Biochemist: Which surface does this small helical binder cover? Its target is a flavin reductase-like domain protein from Sulfurovum.

Target: MPYKGVLMFNVYETPEKSGHSQPRVAALLACKGNLMAASWHMPISKSPFRYAVAVREENYTHALLHAHGSFTLNFLPYEYYETVDLMGRLHGNECDKFAASKLKSQQVDISGNHLLDASDFIYECNVCDTYTNGDHTVFIADVVRIYVNAHQSKEPLLFLGRGHYAAACKEIMVEKPQ

Starting binder: SEQEEANAAFVGQFTDDELIRLLLAAADRMNADQIDPELRREMARLRRRHFRRMPSRELRRVARALAGYLREALRAMQ

Modelled complex:
Amino acid sequence: MPYKGVLMFNVYETPEKSGHSQPRVAALLACKGNLMAASWHMPISKSPFRYAVAVREENYTHALLHAHGSFTLNFLPYEYYETVDLMGRLHGNECDKFAASKLKSQQVDISGNHLLDASDFIYECNVCDTYTNGDHTVFIADVVRIYVNAHQSKEPLLFLGRGHYAAACKEIMVEKPQ
Amino acid sequence: SEQEEANAAFVGQFTDDELIRLLLAAADRMNADQIDPELRREMARLRRRHFRRMPSRELRRVARALAGYLREALRAMQ
């Protein structure tokens, strides 16, 4: 036997059928009065600070991002898991998702972007490039401002898969050796 | 749906080049309230580049999704 060991793993030859999702930070993307649940995002440059978000081509937000090009990523505490889940299930072209969310927001005078009041922190983003691969477009954005909530520090919301969420409950700091 | 069929018919009457012009006009109207004119110009430049690179299938999907904005932009141009 070439491997010489016991395989302790389930194998998915068709990875998209596994239903597996690694923990990801869940956010709400706000663009031109619409909201989208977003867990497919990552930093992609430190200097300048750039952030990428992948949006499915058939999502209404996809068209809005192409046309408007400015958005916020709003990172809400764990307690908002039901609202985030709801935003991922509704279709923005057929309902007012801001009204459905019952979330309060403020608009930035310079950009008109919405800042969700409940957020722990917010990235304000301007799209600078796009890349379509498979069934998603990656919107690459300059992060032009970061807003940090002055009044609270709460447990972040993690997406674990469709309908599954968690909080990060305990911080561990690793001390550097001398 | 009946709305989706109407939007497809509306978009179907235009060439890709005509749709790009309508999308740019609609996007400009969508962003008319921006206070920073330099940001507005930079974003318009990027939008023009991105729409021109878009395959026809993707362009028409975007246009159908924004058909209401395109109808408004078309009316404003007449």
């Amino acid at each position: 036997m070439p491997y010489k060991g016991v395989l302790m793993f389930n194998v998915y030859e068709t990875p998209e059928k596994s239903g597996h999702s690694q923990p990801r930070v869940a956010a709400l993307l706000a663009c031109k009065g619409n909201l989208m649940a977003a867990s497919w995002h990552m930093p992609i440059s430190k200097s300048p600070f750039r952030y990428a978000v992948a949006v499915r081509e058939e999502n209404y937000t996809h068209a809005l991002l192409h046309a408007h090009g400015s958005f916020t990523l709003n990172f809400l505490p764990y307690e908002y898991y039901e609202t985030v889940d709801l935003m991922g299930r509704l279709h923005g072209n057929e309902c007012d998702k801001f009204a459905a969310s019952k979330l309060k927001s403020q608009q930035v005078d310079i950009s008109g972007n919405h800042l969700l009041d409940a957020s722990d922190f917010i990235y304000e983003c301007n799209v600078c490039d796009t890349y379509t691969n498979g069934d998603h477009t990656v919107f690459i954005a300059d992060v032009v401002r970061i807003y940090v909530n002055a009044h609270q520090s709460k447990e972040p919301l993690l997406f674990l898969g469709r309908g599954h969420y968690a909080a990060a409950c305990k911080e561990i700091m690793v001390e550097k050796p001398q | 749906s009946e709305q989706e069929e109407a939007n497809a018919a509306f978009v179907g009457q235009f060439t890709d080049d005509e749709l790009i012009r309508l999308l740019l006009a609609a996007a400009d109207r969508m962003n008319a309230d921006q206070i920073d004119p330099e940001l507005r110009r930079e974003m318009a430049r990027l939008r023009r580049r991105h729409f021109r690179r878009m395959p026809s299938r993707e362009l028409r999907r975007v246009a159908r999704a924004l058909a209401g904005y395109l109808r408004e932009a078309l009316r404003a141009m007449q």

Structural biologist: It covers the target helix from Y60 to H68, with neighboring loops and strands. Every structure and binding effect we discuss is a computational prediction rather than a measurement.

Biochemist: In the binder, I35 touches target I110, R57 grazes target E57, and E58 meets target H62 and T132. Would I35→M, R57→F and E58→K together be predicted to mature affinity?

Structural biologist: No, to erode it sharply. No reliable pose emerges, and no single change can be blamed.

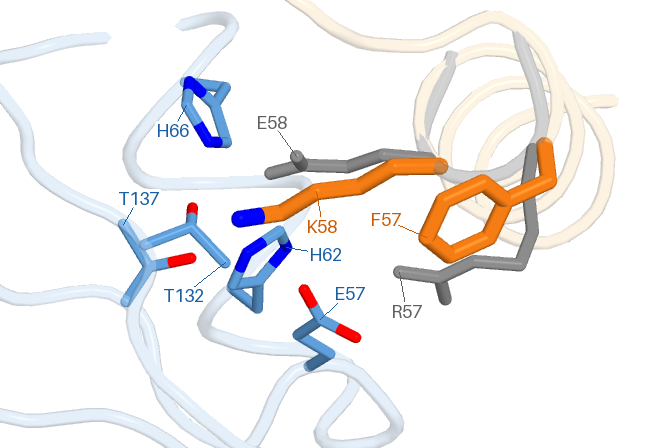
E58→K and R57→F overlaid on the earlier pose near target E57, H62 and T132, with old side chains gray, new ones orange and target residues blue. Each close-up shows one of several predicted models, with close polar atoms joined by dashes; the discussion ignores those that don't recur across predictions.

Biochemist: Binder H50 rests against target D129. How is predicted binding affected by H50→Q?

Structural biologist: Positively, making this the best design so far. Glutamine hydrogen-bonds to target D129 and T130; its flexible amide probably suits this polar strand better than a ring.

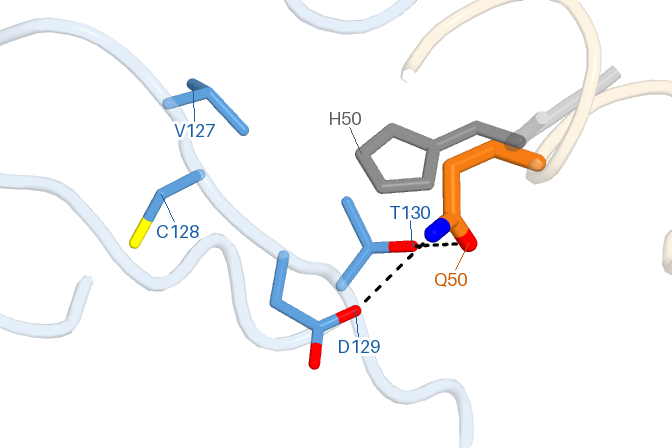
H50→Q beside target D129 and T130.

Biochemist: Binder R61 forms salt bridges with target E57 and E58. Does adding R61→I make a weaker binder in the model?

Structural biologist: No, a stronger one, so it stays. Isoleucine lies against target E57, and binder M43 reaches target N126. Exposed salt bridges may be worth less here than compact packing.

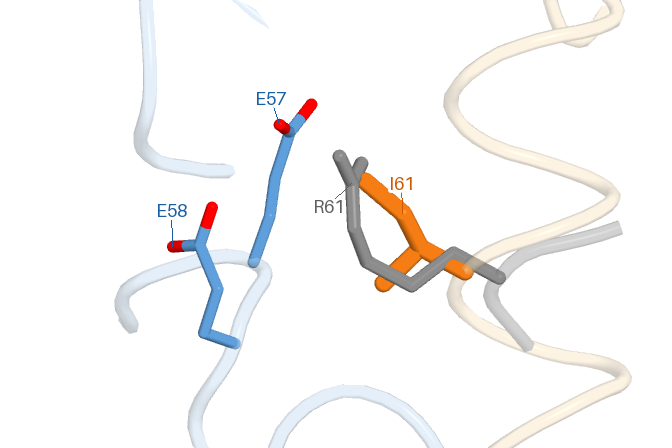
R61→I beside target E57 and E58.

Biochemist: Binder L39 touches target N126, I61 touches target E57, and E58 hydrogen-bonds to target H62, T132 and T137. Your call on L39→I, E58→Y and I61→T: keep, cut or indifferent?

Structural biologist: Cut; predicted binding worsens greatly. Tyrosine trades those bonds for one to the backbone of target G134, while I39 and T61 hardly reach the target. Any of these losses could contribute.

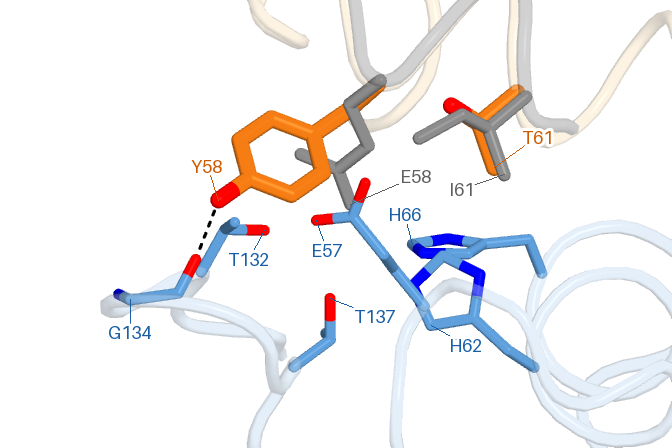
E58→Y and I61→T near target E57, H62, T132 and G134.

Biochemist: Binder L46 sits on target V127 and C128. True or false: L46→Y is predicted to bind less tightly than the best design so far.

Structural biologist: True, far less. The binder shifts, tyrosine lands on target N93, and contacts with the target helix are lost. The ring may not fit in this setting.

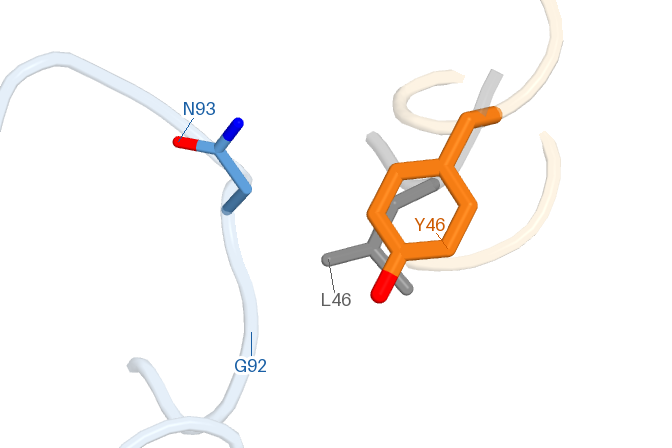
L46→Y near target G92 and N93, with the old binder overlaid on the new pose.

Biochemist: Besides L46 on that strand, binder R57 now pairs with target E57, and L66 touches target A63. Would L46→H, R57→P and L66→M mature predicted affinity?

Structural biologist: No, it erodes badly. H46 and M66 keep the same partners, but P57 loses the salt bridge. Proline may also disturb its helix, though its effect isn't isolated.

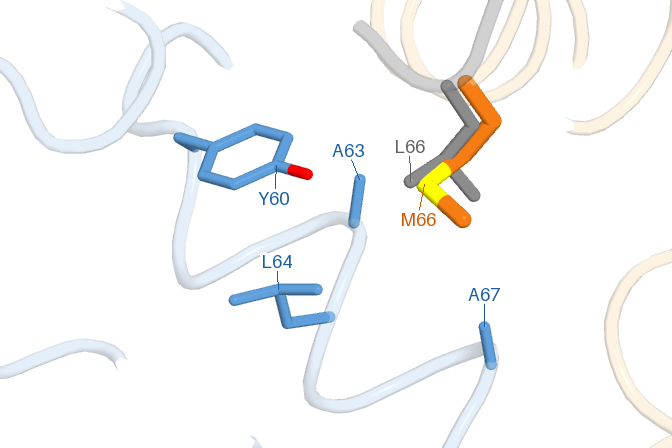
L66→M near target Y60, A63, L64 and A67.

Biochemist: Binder R47 lies across target H66 and A67, hydrogen-bonding to the A67 backbone. How does R47→T affect modelled binding?

Structural biologist: Very negatively; no dependable pose remains. Threonine is probably too short to reach the end of the target helix.

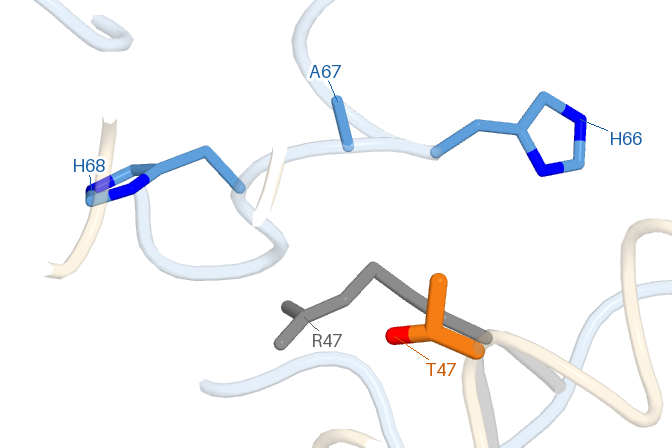
R47→T overlaid on the earlier pose near target H66, A67 and H68.

Biochemist: Binder E58 makes its hydrogen bonds close to the like-charged target E57. Is E58→R expected to weaken binding?

Structural biologist: No, binding is about unchanged, and glutamate stays. Arginine gives up the hydrogen bonds but forms a salt bridge with target E57, plausibly an even trade.

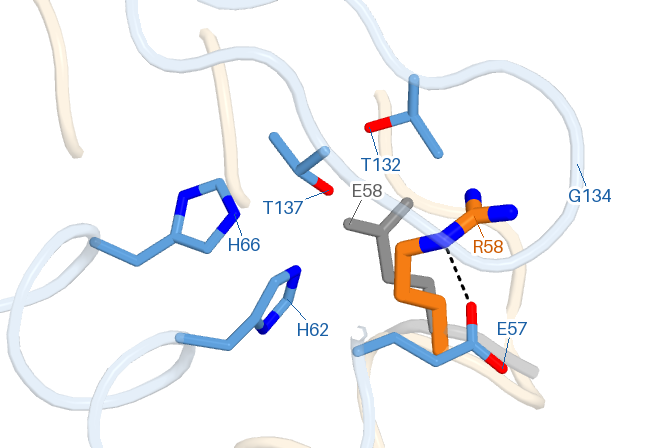
E58→R near target E57, H62, T132 and T137.

Biochemist: Binder A27 touches target A67. Keep, cut or indifferent on A27→L with R57→N and E58→N, at the salt bridge and hydrogen-bond network?

Structural biologist: Cut; predicted binding is much worse, with no trustworthy pose. Crowding or lost polar contacts could be responsible.

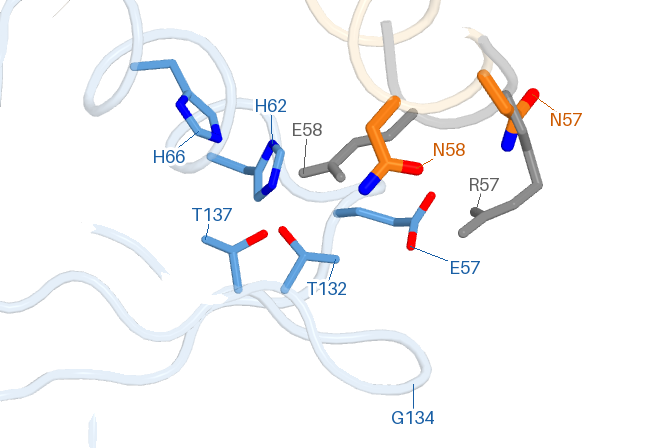
E58→N and R57→N near target E57, H62 and T132.

Biochemist: Take binder A27 and L66, on target A67 and A63, plus E58 again. True or false: A27→M, E58→Y and L66→F together loosen predicted binding.

Structural biologist: True, greatly. M27 still touches target A67, and F66 spreads over target Y60, A63, L64 and A67. But Y58 lacks glutamate's network, and binder M30 loses target K32. Extra hydrophobic contact apparently doesn't compensate.

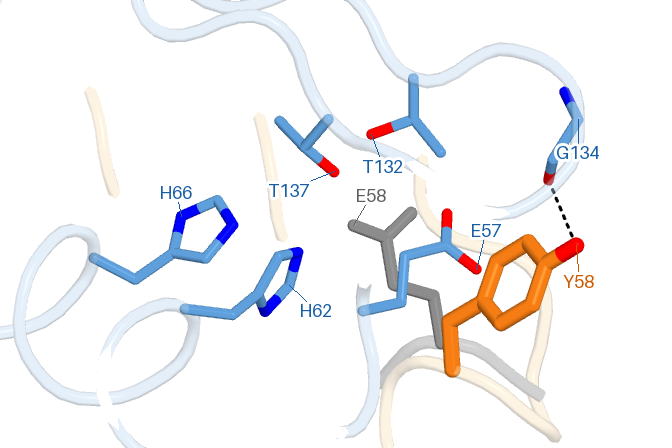
E58→Y near target E57, H62, T132 and G134.

Biochemist: Would R57→M alone, replacing the binder's salt bridge to target E57, be predicted to mature affinity?

Structural biologist: No, to erode it. Methionine finds no lasting partner, and binder I61 also loses target E57. The positive charge probably helps secure this edge.

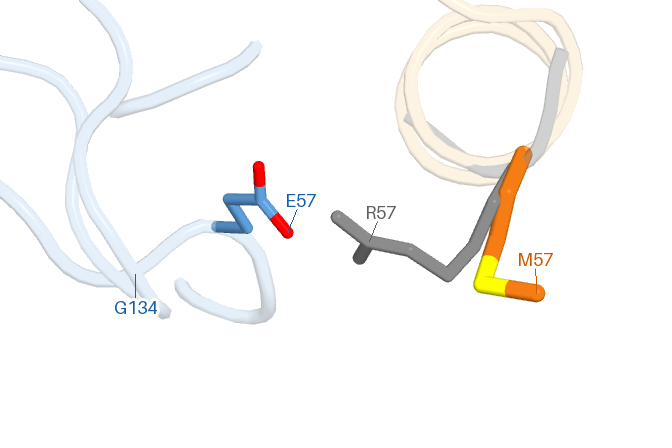
R57→M near target E57 and G134.

Biochemist: Binder F51 leans on target H66. How is predicted binding affected by F51→Y?

Structural biologist: Negatively. The ring still meets H66, but binder R47 no longer does. The hydroxyl gains no hydrogen bond and may crowd its neighbors.

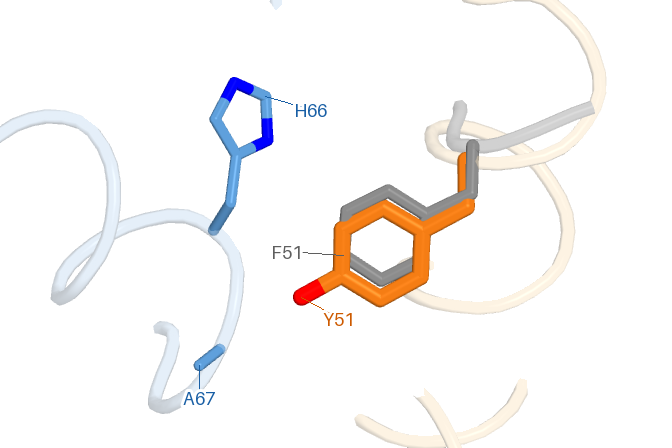
F51→Y beside target H66 and A67.

Biochemist: Binder I35 touches target I110, L39 touches N126, and L46 touches V127 and C128. Do I35→P, L39→F and L46→Y make a weaker binder in the model?

Structural biologist: No, a stronger one, now the best design so far. P35 lies along target D109 to G112, F39 covers target I110, S111 and N126, and Y46 stays on V127 and C128. Binder D36 gains a backbone hydrogen bond with target I110, and binder Q34 bonds to target H68. A firmer grip on the loop may let the tyrosine fit, though no change earns individual credit.

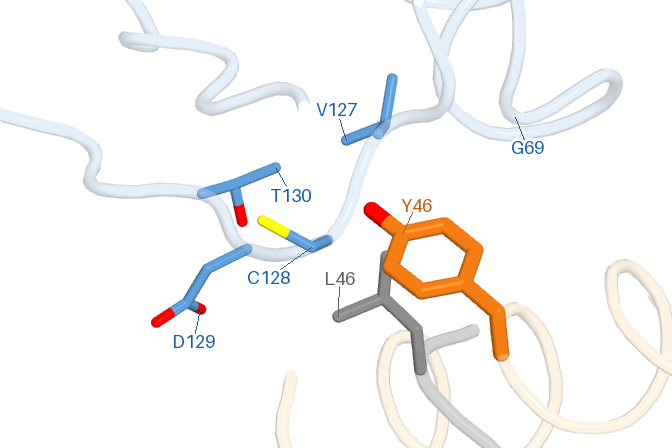
L46→Y near target V127, C128 and D129.

Biochemist: In that design, binder E58 hydrogen-bonds to target H62, H66, T132 and T137. Keep, cut or indifferent on E58→L?

Structural biologist: Cut; predicted binding falls steeply. Leucine touches target E57, H62 and T132 but cannot hydrogen-bond to them. Unlike arginine, it offers no salt bridge in exchange, which likely explains the difference.

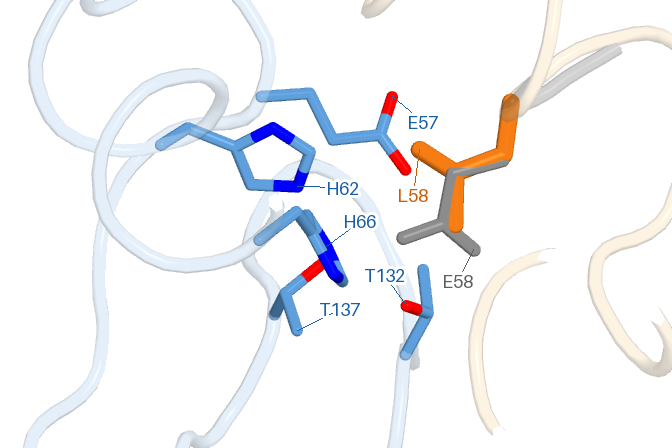
E58→L near target H62, H66, T132 and T137.

Biochemist: Binder Q34 has that bond to target H68. True or false: Q34→I is predicted to bind less tightly.

Structural biologist: False; binding is roughly equal, and glutamine stays. Isoleucine only brushes target I110 and S111. Binder R47 loses its bonds to the target backbone while Y46 gains one at target L65, so the rearrangements may cancel.

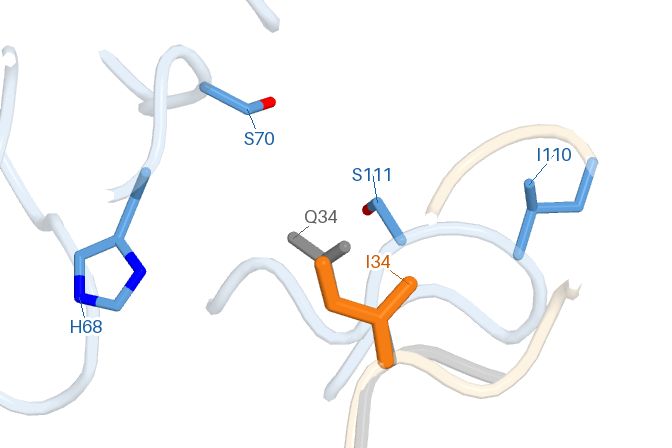
Q34→I near target H68, I110 and S111.

Biochemist: Binder R53 pairs with target D129, M54 touches H66, and V62 touches A63 and H66. Would R53→E, M54→Y and V62→W mature predicted affinity?

Structural biologist: No, it erodes severely. Y54 hydrogen-bonds to target T132 and W62 to target H62, but the salt bridge disappears and the binder shifts. Charge repulsion and added bulk are both plausible causes.

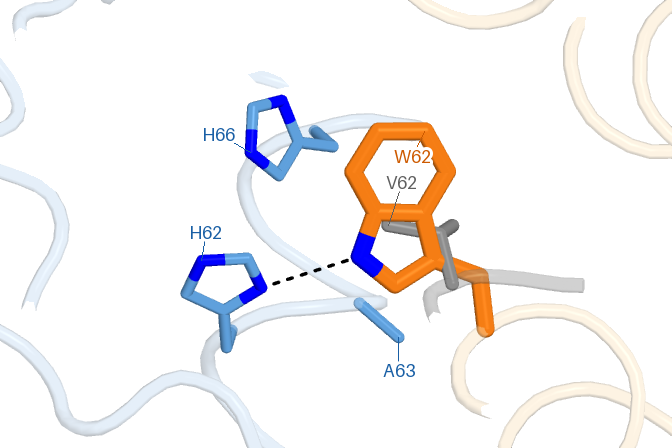
V62→W near target H62, A63 and H66.

Biochemist: Binder P35 nestles against target D109 to G112. How does P35→D affect expected binding?

Structural biologist: Negatively. Aspartate only skims target D109, and binder D36 loses its backbone bond to target I110. Proline probably shapes the binder loop while providing a nonpolar surface.

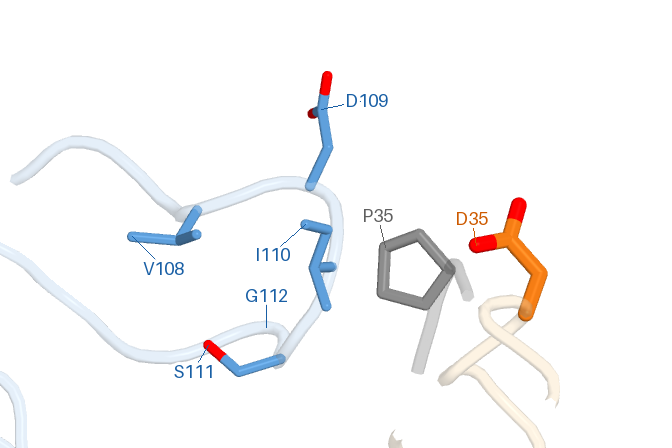
P35→D near target D109, I110, S111 and G112.

Biochemist: Which design comes out best overall?

Structural biologist: The one carrying I35→P, L39→F, L46→Y, H50→Q and R61→I. It has a confidently modelled interface and is predicted to bind far better than the start.

Final binder: SEQEEANAAFVGQFTDDELIRLLLAAADRMNADQPDPEFRREMARYRRRQFRRMPSRELRIVARALAGYLREALRAMQ

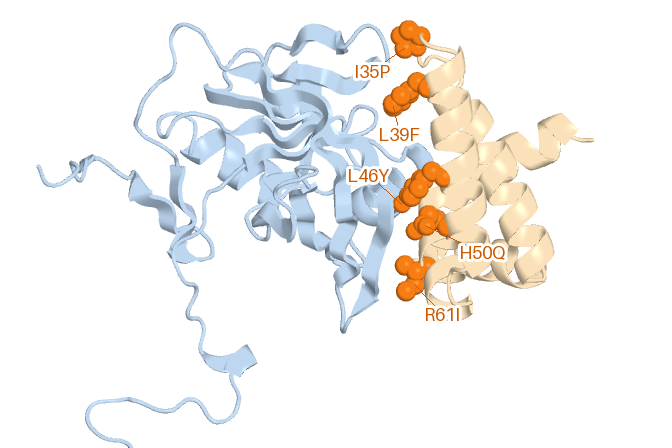
The whole final complex, with the target pale blue, the binder pale orange and side chains that differ from the start as orange spheres.

Biochemist: So what does this target want from a binder?

Structural biologist: Along the target helix, the predictions favor a long arginine at binder position 47 and phenylalanine at 51. Glutamate at 58 suits the target's histidines and threonines, though arginine does about as well. Beside target E57, they favor arginine at 57 and compact isoleucine at 61. Glutamine at 50 suits target D129 and T130, while the loop around target I110 and the adjacent strand favor P35, F39 and Y46 as a set. Position 34 is more forgiving.

They disfavor threonine at 47, tyrosine at 51, aspartate at 35, nonpolar replacements at 57 or 58, and Y46 without its companions. Bulkier residues at 27, 54, 62 and 66 fare poorly too, but appear only in combinations, so that warning is less certain.